The target is the carrier domain of the polyketide synthase PksJ from Bacillus subtilis.

Target sequence: GLLSETQSWLIDLFTEELRIDREDFEIDGLFQDYGVDSIILAQVLQRINRKLEAALDPSILYEYPTIQRFADWLIGSY

Starting minibinder: SSLEELIELLEQIDELAVQSQPLQRFLDDNEAEAETDGGVGAAVAEVRAELRALVDEMREVWNQADAWVEANQ

This is the structural model for those sequences.
Amino acid sequence: GLLSETQSWLIDLFTEELRIDREDFEIDGLFQDYGVDSIILAQVLQRINRKLEAALDPSILYEYPTIQRFADWLIGSY
Amino acid sequence: SSLEELIELLEQIDELAVQSQPLQRFLDDNEAEAETDGGVGAAVAEVRAELRALVDEMREVWNQADAWVEANQ
Repeated sequence: GLLSETQSWLIDLFTEELRIDREDFEIDGLFQDYGVDSIILAQVLQRINRKLEAALDPSILYEYPTIQRFADWLIGSY
Repeated sequence: SSLEELIELLEQIDELAVQSQPLQRFLDDNEAEAETDGGVGAAVAEVRAELRALVDEMREVWNQADAWVEANQ
């Protein structure tokens, strides 16, 4: 469904930028535990904003700091 | 140099992100219990407010970084 498709898409974005395998990224794991820093967040958010034609601020990912929480927020907001 | 200014802003965000990690872990560990335990509920509310203040501070630094990029295109 929409949630699992959104989660899968976000996993692809983060794992591509982090250069790790999809299987190593848990949907309930904190982004910071995988080595996500401000540069990686900016790169991921740029791709998210381009796809959604949005202007999300990267700080939102610190409020919703897992795939599961951020995907839930995105679906509720868009 | 002007690039050094951007790097310093990004480092500030990363330091704030480090400060936010124990707050996020506390919330992740305790949100379910907070619904049935008033003491845990109060602690969760305080930590959530503290996290929101850190996120607001990060947002202000990101705004400065965005302004730097705009000015240096």

All structures and binding changes described here are computed predictions, not experimental observations.

What happens on changing binder Arg59 to Ser, given that the arginine forms a salt bridge with target Asp57 and a hydrogen bond with target Ser59? Predicted affinity stays about level, so the starting design remains the reference, the best design so far. The serine cannot be placed reliably, but the arginine's bonds seem dispensable.

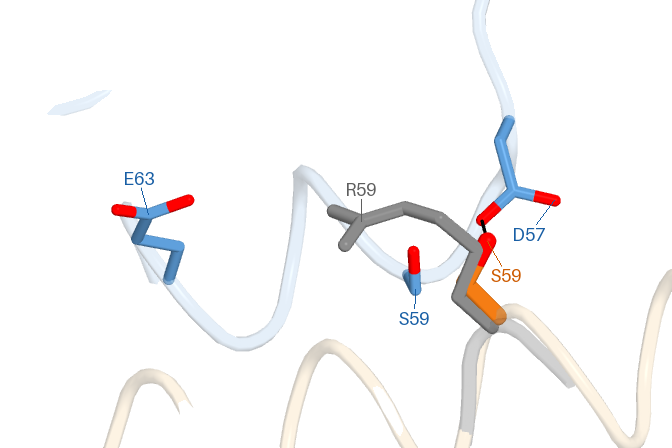
Arg59 to Ser, with the old side chain gray, the new one orange, and target Asp57, Ser59 and Glu63 blue. Only one of the repeated predictions is pictured each time, with dashes for its possible hydrogen bonds; some don't hold up in repeat predictions, and the text doesn't count them.

What about binder Ala67 to Asp, at a second-helix position with no lasting target contact? The predicted effect is neutral. The aspartate also stays clear of the target, which probably explains why.

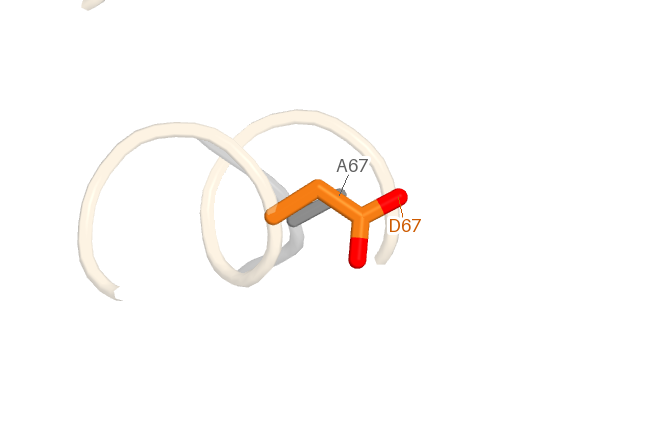
Ala67 to Asp, with no target residue near enough to draw.

Binder Arg52 forms a salt bridge with target Glu63, so what does Arg52 to Lys do? The mutant is predicted to bind about as well as the reference. Lysine keeps the positive charge, though its placement is uncertain.

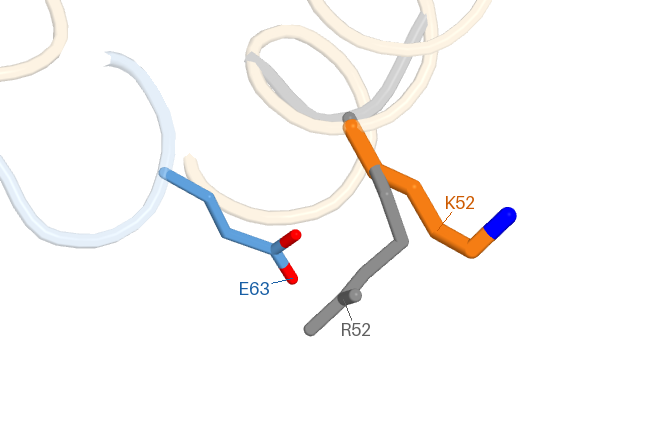
Arg52 to Lys beside target Glu63.

How does binder Asp28 to Val fare, replacing a first-helix residue that pairs with target Arg69? Predicted affinity rises, and this mutant becomes the reference. Valine rests against target Arg69, while binder Gln24 gains a hydrogen bond to target Gln32. An uncharged side chain may suit this spot because it sheds water more cheaply than aspartate.

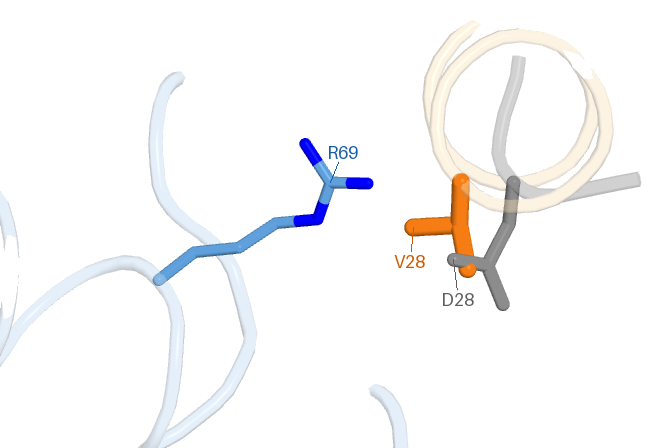
Asp28 to Val beside target Arg69.

What if the binder takes Asp14 to His, Val28 to Ala and Arg59 to Ala together? The old residues respectively hydrogen-bond to target Ser38, lean on target Arg69, and bond with target Asp57 and Ser59. The modelled interaction is about as strong as before, so the reference stays. His14 has no stable partner, Ala28 meets target Leu30, and Ala59 only grazes its neighbours. The contacts do not explain why the lost bonds cost so little.

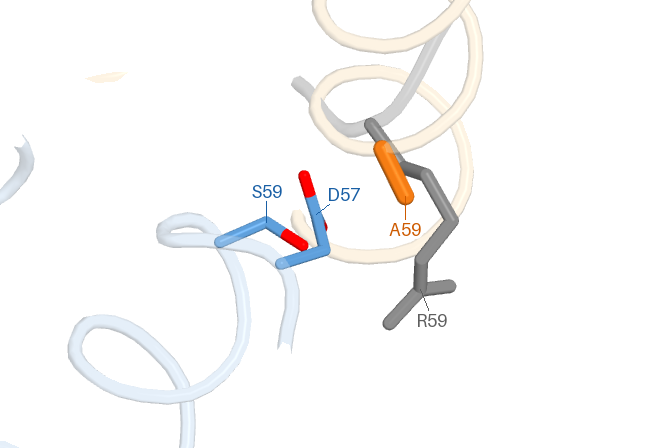
Arg59 to Ala with target Asp57 and Ser59.

And binder Val28 to His, Ala42 to Glu and Asp66 to Glu, where only the valine touches the target, at Arg69? Predicted binding holds steady, and none is kept. His28 lies against target Leu30 and hydrogen-bonds to the backbone of target Asp28, while neither glutamate engages. Losses around target Ser38 may offset the gains.

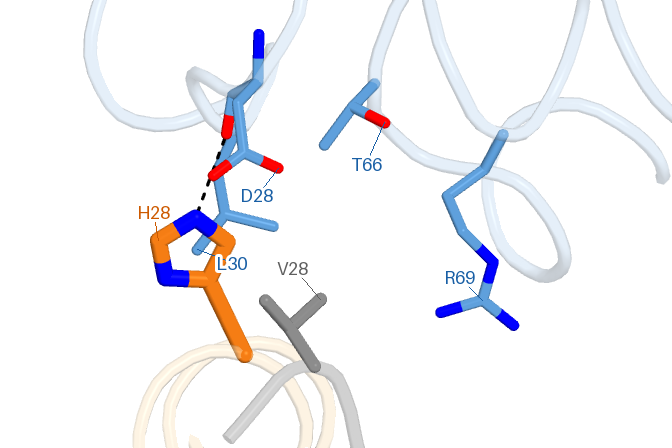
Val28 to His among target Asp28, Leu30, Thr66 and Arg69.

Binder Gln21 lies against target Gln32 and hydrogen-bonds to target Asp33, so what comes of Gln21 to Arg? This mutant is predicted to bind far better and becomes the reference. Arginine stretches along target Leu30 and Gln32 and takes over the salt bridge to target Asp33 from binder Arg25. Binder Gln24 also settles against target Leu30. The likely advantage is a long side chain that supplies both packing and a complementary charge.

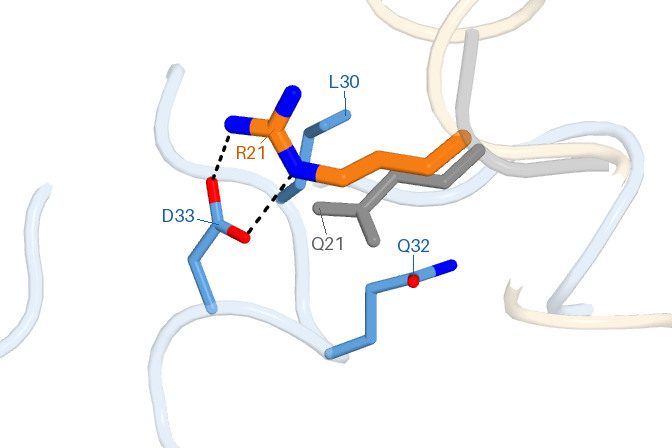
Gln21 to Arg with target Leu30, Gln32 and Asp33.

What follows from binder Gln19 to Ala, Val47 to Arg and Trp62 to Tyr? Only the tryptophan contacts the target, covering its Ser38, Ala42, Pro58 and Ser59. The predicted effect is neutral, leaving the reference in place. Tyrosine keeps target Pro58 and Ser59 and hydrogen-bonds to the backbone of target Ser38, perhaps compensating for its smaller ring. The other new residues stay off the interface.

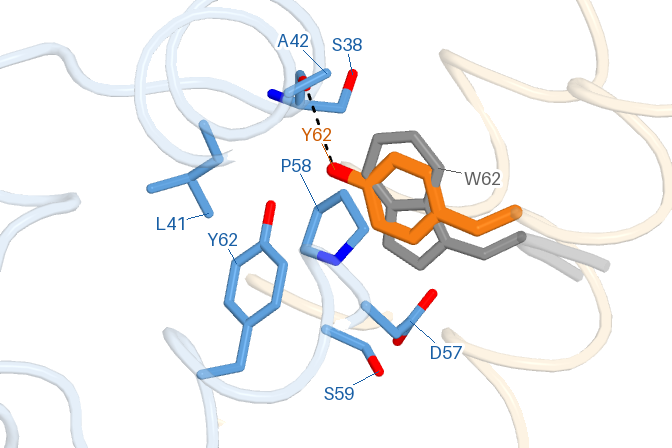
Trp62 to Tyr with target Ser38, Leu41, Ala42, Asp57, Pro58, Ser59 and Tyr62.

How do binder Val18 to Arg, Ser20 to Met and Leu51 to Ala do together? The valine and serine skim target Gln32, and the leucine rests on target Glu63. The modelled interaction gets weaker, and the set is dropped. Arg18 still only skims, Met20 reaches target Tyr62, and Ala51 loses contact. Losing the leucine's packing may be responsible, but no change is tested alone.

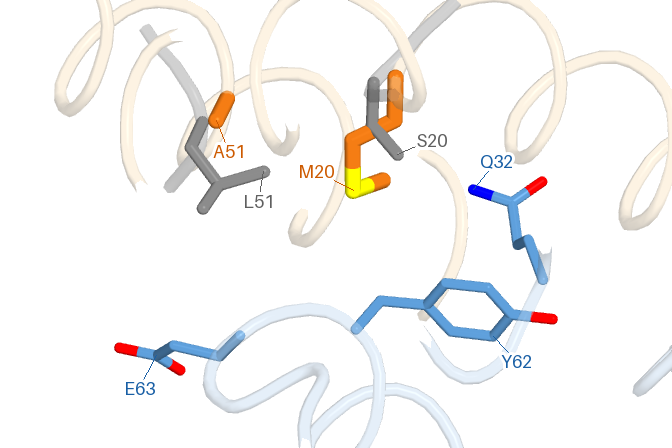
Ser20 to Met and Leu51 to Ala with target Gln32, Tyr62 and Glu63.

What does binder Arg52 to His do at the salt bridge with target Glu63? Predicted affinity is essentially unchanged, and arginine stays. Histidine hydrogen-bonds to the same glutamate, suggesting that a full charge is unnecessary.

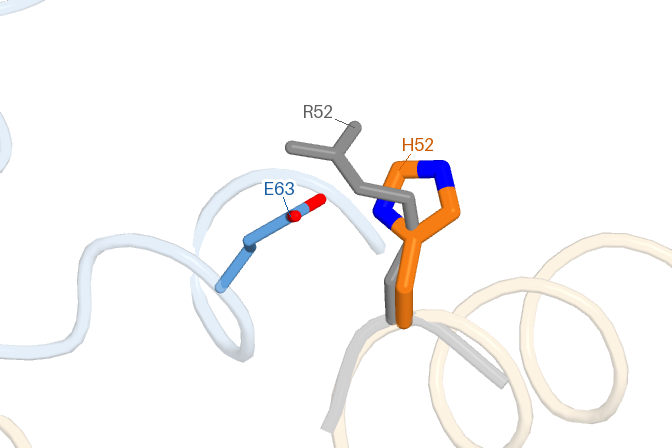
Arg52 to His beside target Glu63.

Binder Leu27 just brushes target Arg69, so what about Leu27 to Phe? The mutant is predicted to bind much like the reference and is not kept. Binder Val28 gains contact with target Pro65 and Thr66, but the new ring only grazes target Glu63 and Arg69, probably burying little surface.

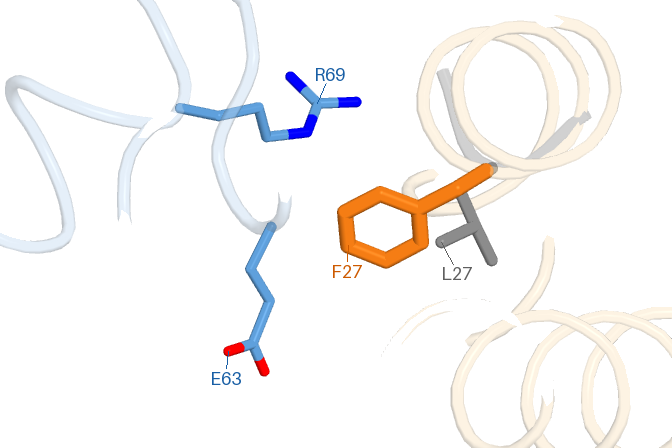
Leu27 to Phe near target Glu63 and Arg69.

What if binder Trp62 to Tyr comes with Asp56 to Glu and Glu57 to Arg? Again only the tryptophan meets the target, at its Ser38, Ala42, Pro58 and Ser59. Predicted binding is about the same, and the reference stands. Tyrosine sits on target Pro58 and Ser59, apparently an adequate substitute, while the other new residues make no lasting contact. Binder Arg59 loses its salt bridge to target Asp57.

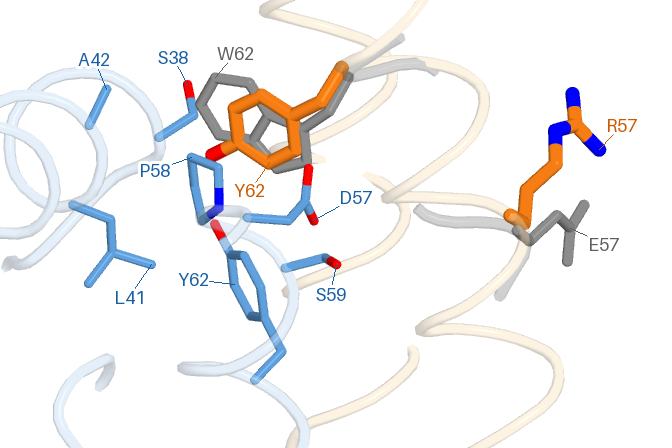
Trp62 to Tyr and Glu57 to Arg, with target residues including Ser38, Asp57, Pro58 and Ser59.

And binder Trp62 to Tyr with Met58 to Phe and Val61 to Leu? The tryptophan covers that same patch, the methionine touches target Tyr62, and the valine has no steady partner. The predicted effect is positive, and all three changes enter the reference. Phe58 lies against target Ser59 and Tyr62, while Leu61 stays off the interface. The binder's new tyrosine contacts target Pro58 and both touches and hydrogen-bonds to target Tyr62. Binder Leu10 also meets target Ile39. The two new rings may fit well together, though no single change can take the credit.

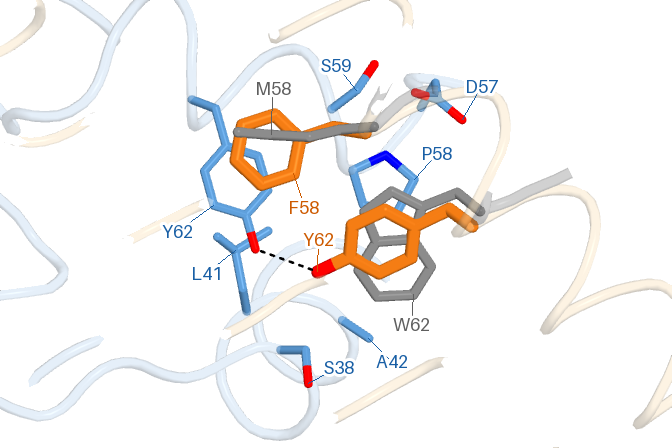
Trp62 to Tyr and Met58 to Phe, with target residues including Pro58, Ser59 and Tyr62.

Binder Ala17 sits against target Tyr62 and hydrogen-bonds through its backbone to target Gln32, so how does Ala17 to Glu fare? Predicted affinity falls sharply, and alanine stays. Glutamate hydrogen-bonds to target Tyr62 and the backbone of target Ser38, but binder Leu10 and Ile13 lose their hold on target Ile39 and Ser38. A larger, charged group probably crowds this close approach.

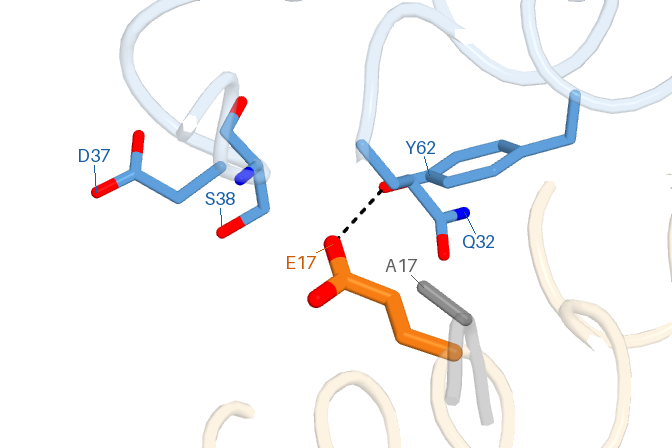
Ala17 to Glu among target Gln32, Asp37, Ser38 and Tyr62.

What does binder Leu10 to Gln do where the leucine meets target Ile39? It is predicted to weaken binding and is not kept. Glutamine makes only glancing contact with target Ser38 and Ile39, suggesting that a polar amide is a poor replacement for hydrophobic packing.

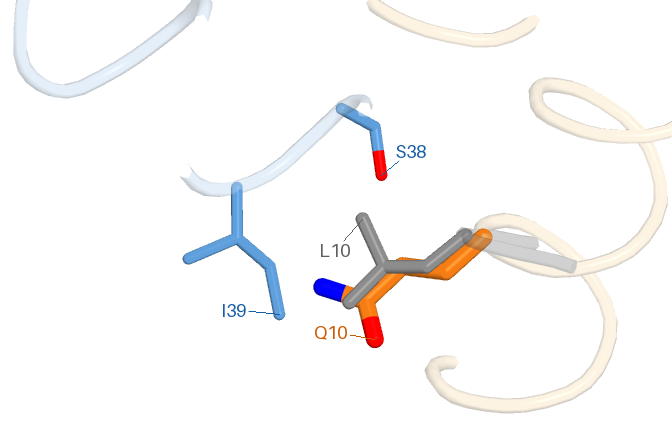
Leu10 to Gln beside target Ser38 and Ile39.

What about binder Arg52 to Asp, reversing the charge that pairs with target Glu63? The modelled interaction holds about steady, and the reference is unchanged. Aspartate now sits near a like charge, so this site seems to matter little, perhaps because water screens it.

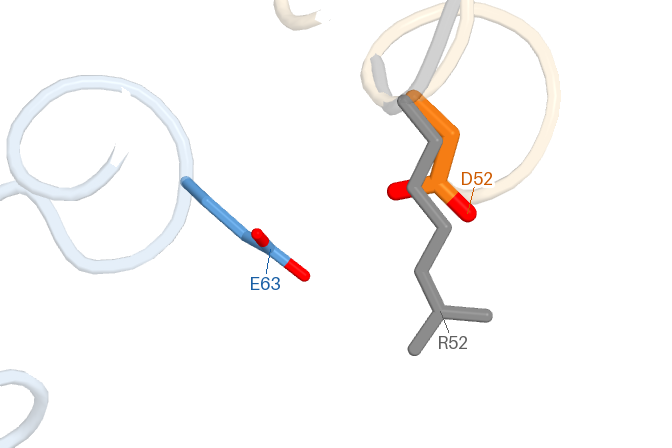
Arg52 to Asp beside target Glu63.

What comes of binder Asp14 to Glu, Gln24 to Ile and Phe58 to His? The aspartate, close to target Asp37, hydrogen-bonds to the side chain and backbone of target Ser38. The glutamine touches target Leu30 and Pro65 and hydrogen-bonds to target Gln32 and the backbone of target Tyr62. The phenylalanine covers target Ser59 and Tyr62. This mutant is predicted to bind far worse and is dropped. Glu14 keeps only the side-chain bond, Ile24 touches target Gln32, Tyr62 and Pro65 without hydrogen bonds, and His58 lies on target Pro58, Ser59 and Tyr62. Binder Leu10 and Ile13 also lose their packing. Losing the glutamine's bonds is a plausible cause, but the changes cannot be separated.

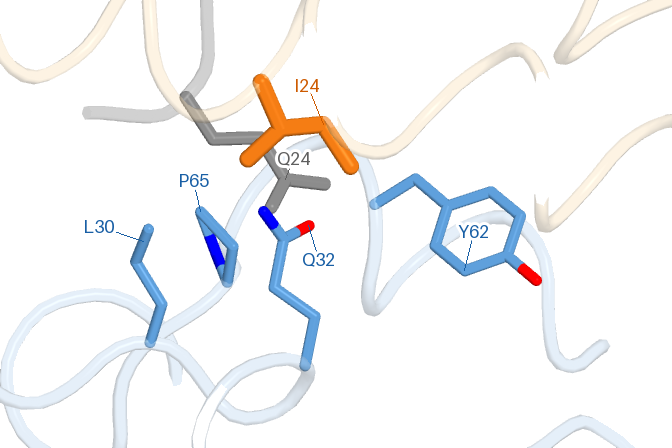
Gln24 to Ile among target Leu30, Gln32, Tyr62 and Pro65.

Which design comes out best? It carries Gln21 to Arg, Asp28 to Val, Met58 to Phe, Val61 to Leu and Trp62 to Tyr. It is predicted to bind far better than the start, and its interface is modelled with confidence.

Final sequence: SSLEELIELLEQIDELAVQSRPLQRFLVDNEAEAETDGGVGAAVAEVRAELRALVDEFRELYNQADAWVEANQ

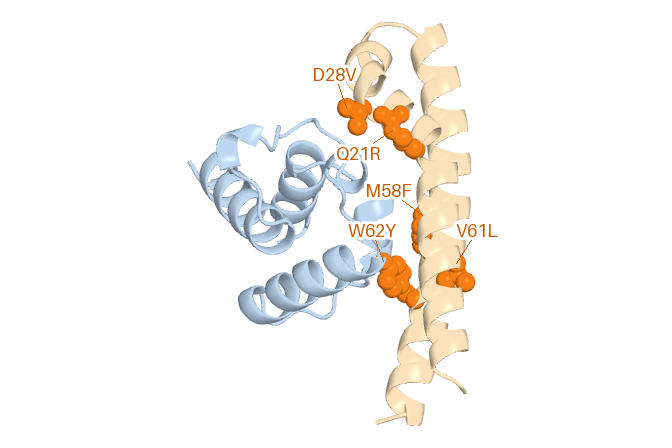
The final complex, with the target pale blue, the binder pale orange, and side chains that differ from the start as orange spheres.

So what does this target want from a binder? On the binder's first helix, the predictions favor arginine at 21 to span target Leu30, Gln32 and Asp33, a hydrophobic residue at 10 against target Ile39, a small one at 17, and valine over aspartate at 28. Mutants with several changes give less direct support for a hydrogen-bonding glutamine at 24 and, on the second helix, phenylalanine at 58 with tyrosine at 62 around target Pro58, Ser59 and Tyr62. The salt bridges from binder positions 52 and 59 appear optional. The predictions argue against glutamate at 17, a polar amide at 10 and, more tentatively, trimming the leucine at 51.